Researcher: The target is 7,8-dihydroneopterin aldolase from Fusobacteriota, possibly just one domain of it. The site is an exposed strand with neighbouring helices and loops.

Target sequence: MQVKNIKAYGYHGALTEENILGQNFYADITLYKSLKKAGETDELDESISYVDVYYDVEGIIKNKKFKLIEALAEKIAQTLLEKYSIKKVKVKIRKPGAPINGNFDYVGVEITREAKDYESK

Starting minibinder: DEDRRLLDAYTVYIENRRGREQPARLLFSADAPLSEIRRELRARRRYYRRRARSFFIERSAPVLVR

How do they meet?

Modeller: Every structure and binding effect here is inferred by computation, not measured. The binder's second strand pairs with the target backbone at Tyr106, Gly108 and Glu110, while its helix covers target Leu68 and Glu70. Each variant is compared with the reference, the best design so far, and swaps are always in the binder.

Researcher: Any binding penalty from Asp31 to Leu, Glu40 to Met and Arg44 to Tyr?

Modeller: Yes, a large predicted penalty. Helix residues Glu40 and Arg44 form salt bridges with target Lys95 and Glu70, and loop residue Asp31 hydrogen-bonds to the target's Asp105 backbone. Uncharged replacements cannot keep those bridges, which may be why no reliable pose emerges.

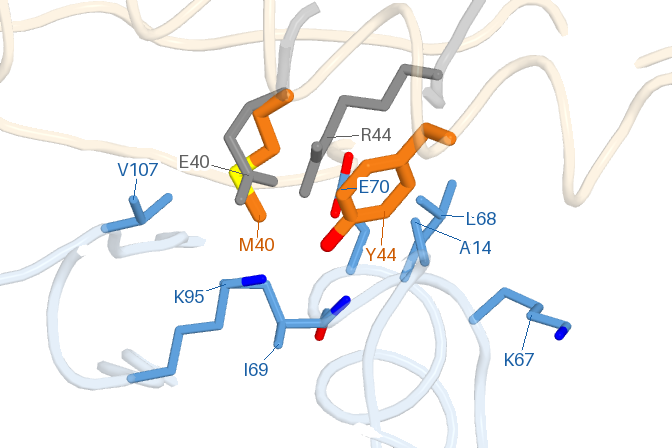
Arg44 to Tyr and Glu40 to Met, overlaid on the earlier pose near target Glu70 and Lys95, with old side chains gray, new ones orange and target residues blue. Only one of the repeated predictions is pictured each time, with dashes for its possible hydrogen bonds; the description keeps to bonds found in a majority of the models.

Researcher: Does the variant with Pro23 to His and Pro33 to Asp bind less well than the reference?

Modeller: No, about as well in the prediction, so the reference stays. On the pairing strand, His23 adds a hydrogen bond to target Arg113, but loop position 33 loses target Phe104. Gains and losses may cancel.

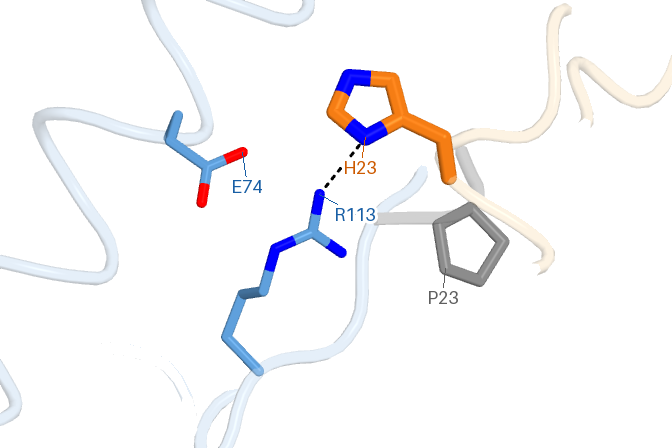
Pro23 to His beside target Glu74 and Arg113.

Researcher: Tell me what Arg5 to His, Pro23 to Tyr and Ala32 to Ile do to affinity.

Modeller: They leave predicted affinity about unchanged and are not kept. Tyr23 hydrogen-bonds to target Glu74, and Ile32 rests against target Asp105 and Tyr106. Losing the salt bridge from binder Arg5 to Asp105 may offset that.

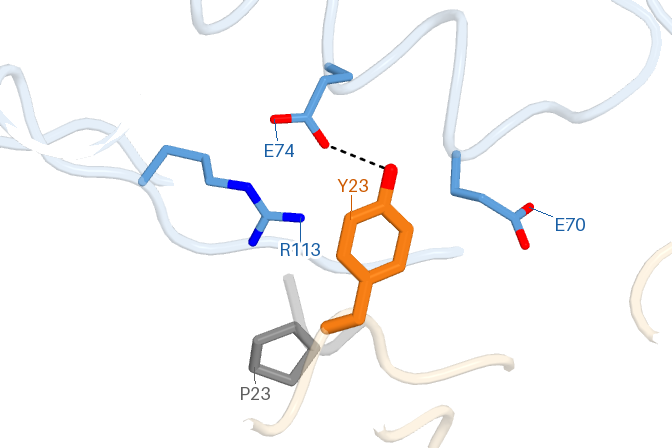
Pro23 to Tyr near target Glu70, Glu74 and Arg113.

Researcher: Predict the outcome of Leu7 to Lys, Glu40 to Gln and Arg44 to Met on complex formation.

Modeller: It is predicted to be disfavoured, with no dependable placement. Both helix salt bridges again lose their binder charges, and a charge replaces the first-strand leucine lying against target Tyr106. Any of these could contribute.

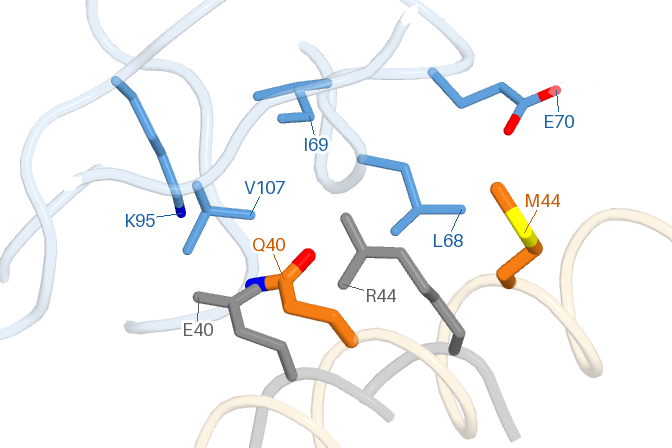
Arg44 to Met and Glu40 to Gln near target Glu70 and Lys95.

Researcher: Is the variant with Leu7 to Phe and Arg18 to Phe a weaker or stronger partner?

Modeller: Weaker, the prediction suggests. Leu7 contacts target Tyr106, and loop residue Arg18 contacts target Lys121. Rigid rings may fit poorly there, but the pose is too uncertain to tell.

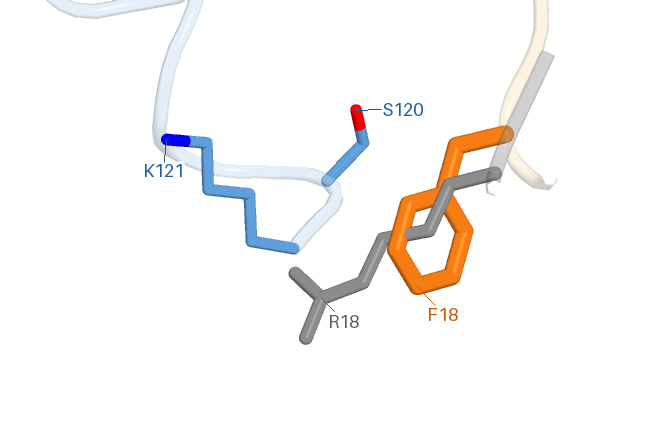
Arg18 to Phe, overlaid on the earlier pose near target Ser120 and Lys121.

Researcher: Any binding penalty from Ile14 to Val, Gln22 to Leu and Ala32 to Met?

Modeller: None; it's a predicted bonus, and this becomes the reference. Leu22 keeps the backbone hydrogen bond to target Arg113 and now nestles against that residue and Asp117, plausibly using their side-chain carbons as a nonpolar surface. Met32 trades target Phe104 for Tyr106 and Val107, while Val14 has no lasting contact. No swap can be credited alone.

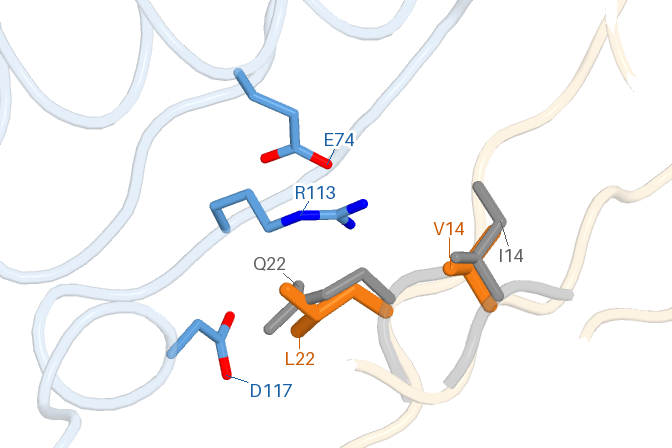
Gln22 to Leu and Ile14 to Val, with target Arg113 and Asp117.

Researcher: Does the variant with Leu22 to Asn, Glu36 to Val and Glu40 to Met bind less well?

Modeller: Yes, far less well by prediction, and its position is unresolved. Polar asparagine probably suits leucine's patch poorly, and Met40 cannot form the salt bridge to target Lys95. Glu36 has no stable contact to lose.

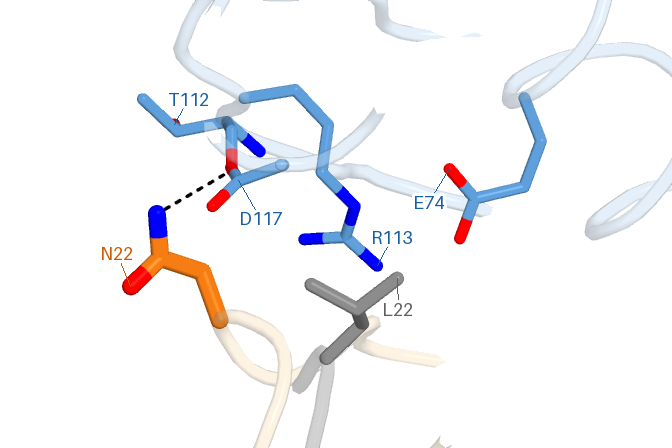
Leu22 to Asn beside target Arg113 and Asp117.

Researcher: Tell me what Glu21 to Ile and Phe28 to Leu do to affinity.

Modeller: They raise predicted affinity, and both carry forward. Both sit on the pairing strand, where position 21 makes no persistent target contact and Leu28 meets target Val107 just as phenylalanine does. Some packing elsewhere disappears, so the contacts don't explain the gain. Isoleucine's preference for strands might help.

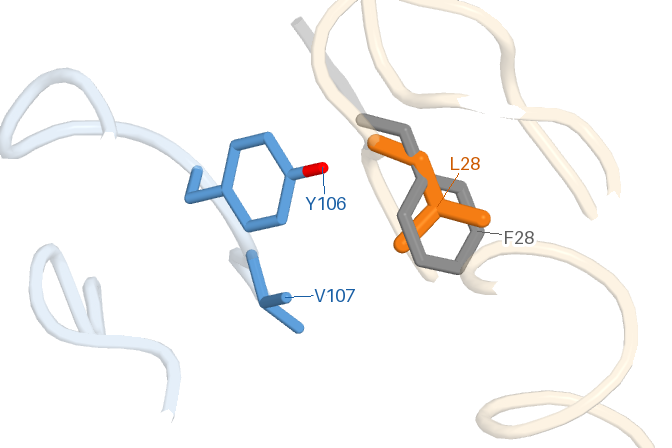
Phe28 to Leu beside target Tyr106 and Val107.

Researcher: Predict how Arg20 to Leu and Arg25 to Phe affect complex formation.

Modeller: It is predicted to be strongly disfavoured, without a trustworthy pose. Arg20 only grazes target Lys116 and Asp117, but Arg25 holds target Glu110 through both backbone pairing and a salt bridge. Removing that charge is one plausible cost.

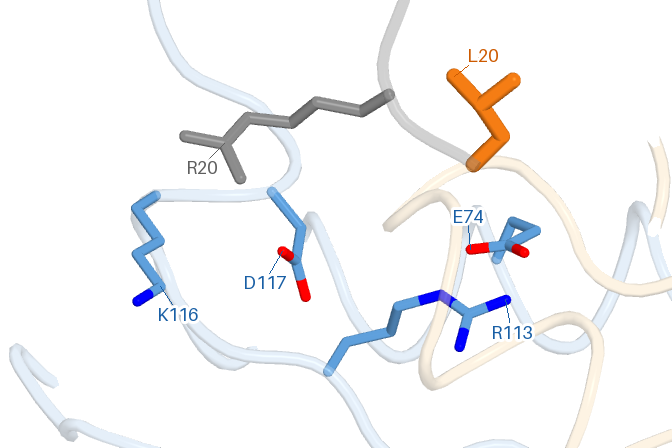
Arg20 to Leu, overlaid on the earlier pose near target Lys116 and Asp117.

Researcher: Do Ala24 to Ile and Arg38 to Glu make a weaker or stronger partner?

Modeller: Stronger, as modelled, giving a new reference. Where alanine only brushes the target, Ile24 reaches from the strand to target Glu70, Val109 and Ile111, apparently filling spare room. Helix position 38 stays out of steady contact, though binder Asp3 gains a salt bridge to target Lys92.

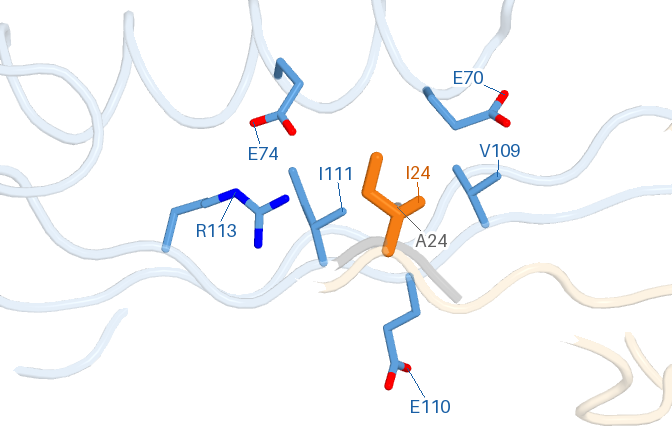
Ala24 to Ile among target Glu70, Val109 and Ile111.

Researcher: Any binding penalty from Leu7 to Val, Leu27 to Trp and Arg42 to Glu?

Modeller: None; a bonus is predicted, and all are kept. Trp27 preserves backbone pairing with target Gly108 and spreads across Lys92 and Val109 to reach Glu110, so its broad ring may cover the sheet better. Val7 now meets target Tyr106, as do binder Arg5 and Val65. Helix position 42 has no regular target partner either way.

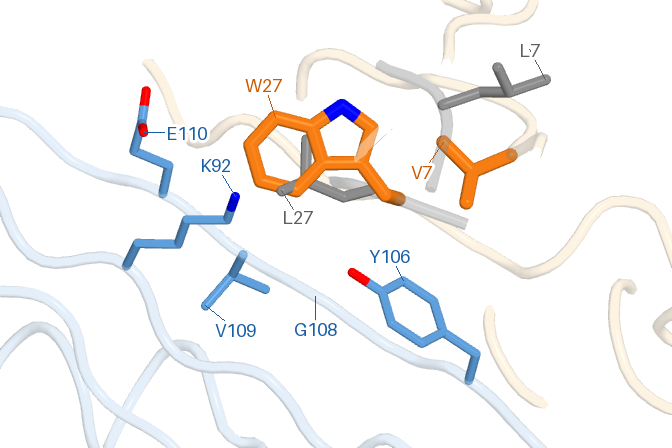
Leu27 to Trp and Leu7 to Val with target Lys92, Tyr106 and Glu110.

Researcher: Does the variant with Trp27 to His, Glu36 to His and Arg66 to Thr bind less well?

Modeller: Yes, much less well in the prediction, with no settled pose. Histidine offers less surface than tryptophan, and the backbone hydrogen bond between binder Arg66 and target Tyr106 may suffer. Any relief of repulsion between Glu36 and target Asp105 seems insufficient.

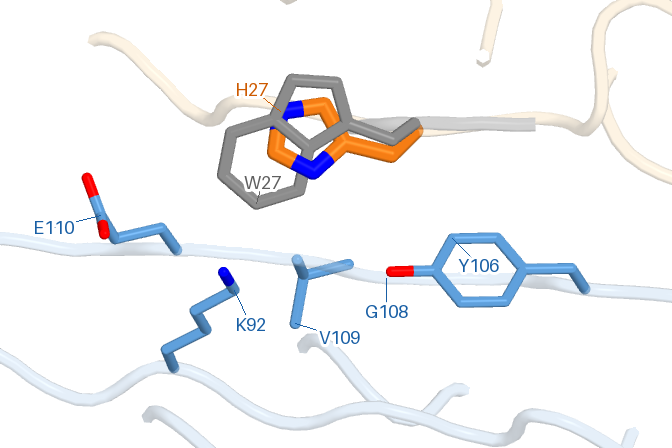
Trp27 to His, overlaid on the earlier pose near target Lys92 and Gly108.

Researcher: Tell me what Asp1 to Ser, Arg18 to Gln and Glu40 to Gln do to affinity.

Modeller: They raise computed affinity and join the reference. By now Glu40 sits near target Asp105, so a neutral amide may ease repulsion, although Gln40 only skims target Val107. Gln18 exchanges a hydrogen bond to the target's Glu119 backbone for contact with Ser120, and position 1 stays unengaged. Gln40 also appears in an earlier losing variant, so context seems to matter.

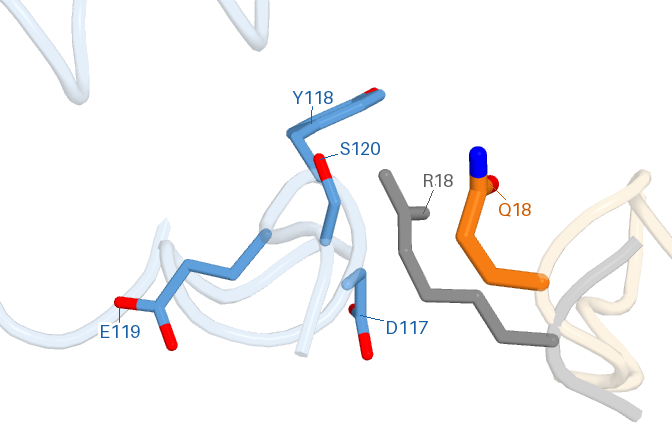
Arg18 to Gln near target Glu119 and Ser120.

Researcher: Predict the outcome of Arg20 to Lys and Arg25 to Met on complex formation.

Modeller: It is predicted to be heavily disfavoured. Lys20 gains a salt bridge with target Asp117, but loses the hydrogen bond to the target's Lys116 backbone and brings its charge near that lysine. Met25 keeps the contacts with target Glu110, while binder Val65 and Arg66 let go of target Tyr106. These changes only partly explain so large a drop.

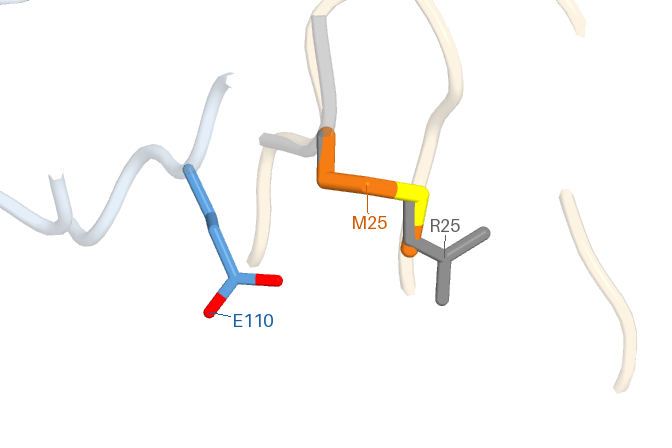
Arg25 to Met beside target Glu110.

Researcher: Do Leu22 to Ile, Ser29 to Pro and Tyr48 to Leu make a weaker or stronger partner?

Modeller: Far weaker, by prediction, and it cannot be placed reliably. Ser29 pairs with the backbone of target Tyr106, and proline, lacking an amide hydrogen, could disrupt that pairing. The other swaps may disturb packing at target Arg113 and Leu68.

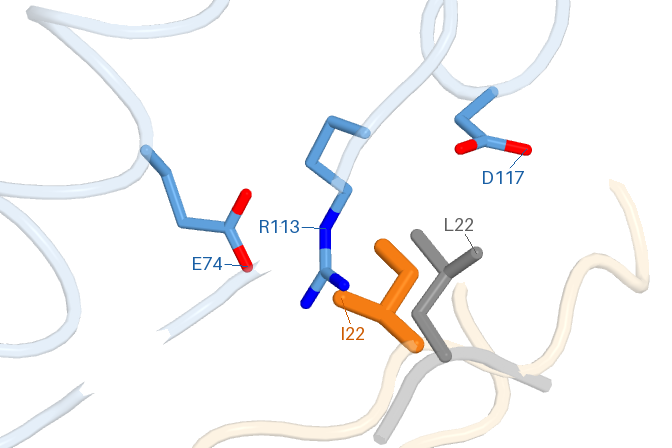
Leu22 to Ile, overlaid on the earlier pose near target Arg113 and Asp117.

Researcher: Any binding penalty from Ser29 to Arg and Glu36 to Gln?

Modeller: Yes, a predicted penalty. Arg29 keeps the backbone pairing and adds a salt bridge to target Asp105, which Gln36 just brushes. However, binder Val65 and Arg66 lose target Tyr106, perhaps outweighing the new bridge.

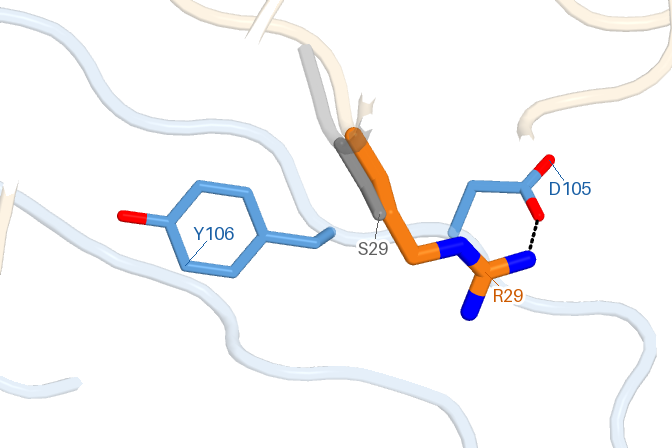
Ser29 to Arg beside target Asp105 and Tyr106.

Researcher: Does the variant with Leu22 to Ala, Ile24 to Val and Arg25 to Phe bind less well?

Modeller: Yes, it is expected to bind far less well, and no clear pose emerges. Smaller side chains probably lose packing, position 22 against target Arg113 and Asp117, and 24 against Glu70 and Ile111. Phe25 also removes a positive charge beside target Glu110.

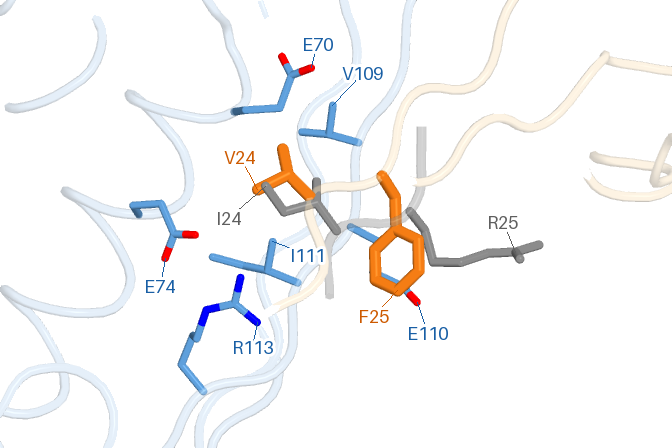
Arg25 to Phe and Ile24 to Val, overlaid on the earlier pose near target Glu110 and Ile111.

Researcher: Tell me what Leu28 to Met and Asp31 to Asn do to affinity.

Modeller: They lower predicted affinity. Met28 hardly reaches target Val107, where leucine rests. Asn31 picks up target Phe104, but binder Arg5, Val7 and Val65 all leave target Tyr106, which may be the greater loss.

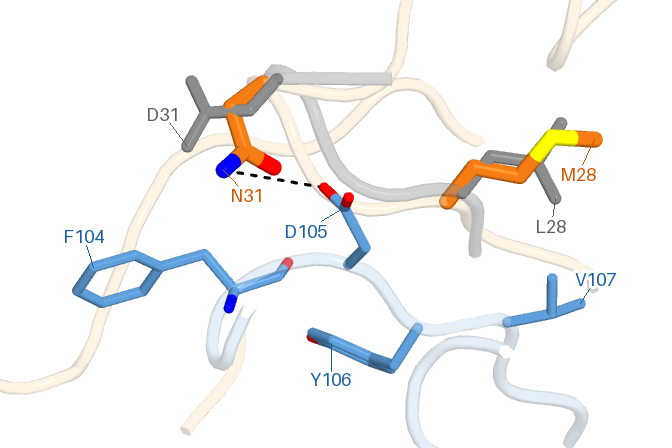
Leu28 to Met and Asp31 to Asn near target Phe104, Tyr106 and Val107.

Researcher: Predict how Leu22 to Tyr, Trp27 to Phe and Tyr48 to Gln affect complex formation.

Modeller: It is predicted to be disfavoured. Tyr22 keeps target Arg113 but loses Asp117, the smaller Phe27 ring misses target Lys92 and Glu110, and Gln48 gives up target Leu68. Reduced coverage is a likely cause.

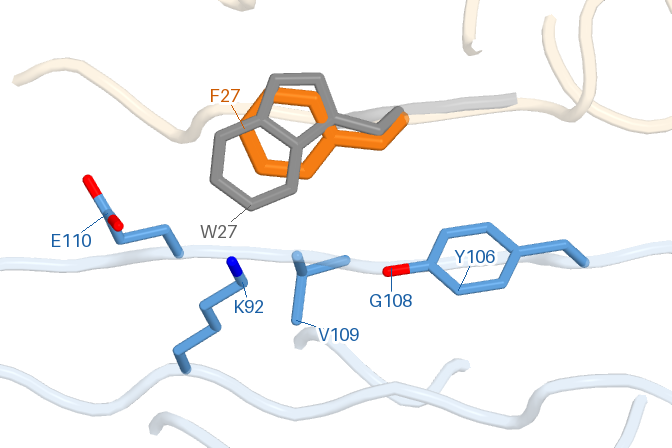
Trp27 to Phe near target Lys92, Gly108 and Glu110.

Researcher: Which design is best overall?

Modeller: The reference that adds Ser1, Gln18 and Gln40 to the earlier retained swaps. It is predicted to bind far better than the start.

Its sequence: SEDRRLVDAYTVYVENRQGRILPIRLWLSADMPLSEIERQLEARRRYYRRRARSFFIERSAPVLVR

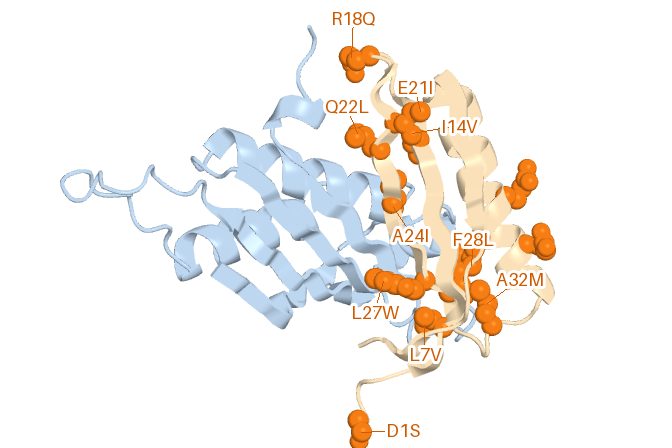
The whole final complex, with the target pale blue, the binder pale orange and side chains that differ from the start as orange spheres.

Researcher: What does this target want from a binder?

Modeller: The predictions favour a strand whose positions 25, 27 and 29 pair with the backbone of target Glu110, Gly108 and Tyr106. Along it they favour well-fitted hydrophobic side chains: Leu22 against target Arg113 and Asp117, Ile24 against Glu70 and Ile111, broad Trp27 over Gly108, and Leu28 on Val107. They also favour keeping the binder's Arg20, Arg25 and small Ser29.

On the helix, the preferred design keeps Arg44 bridged to target Glu70, Tyr47 and Tyr48 on target Leu68, and a neutral, polar Gln40. Binder positions 5, 7, 65 and 66 gather around target Tyr106.

The predictions discourage proline at 29, smaller side chains at 22, 24 or 27, removing the charge at 25 or 44, and gaining a contact at the expense of those around target Tyr106. Since every variant combines swaps, each single-position preference remains an inference.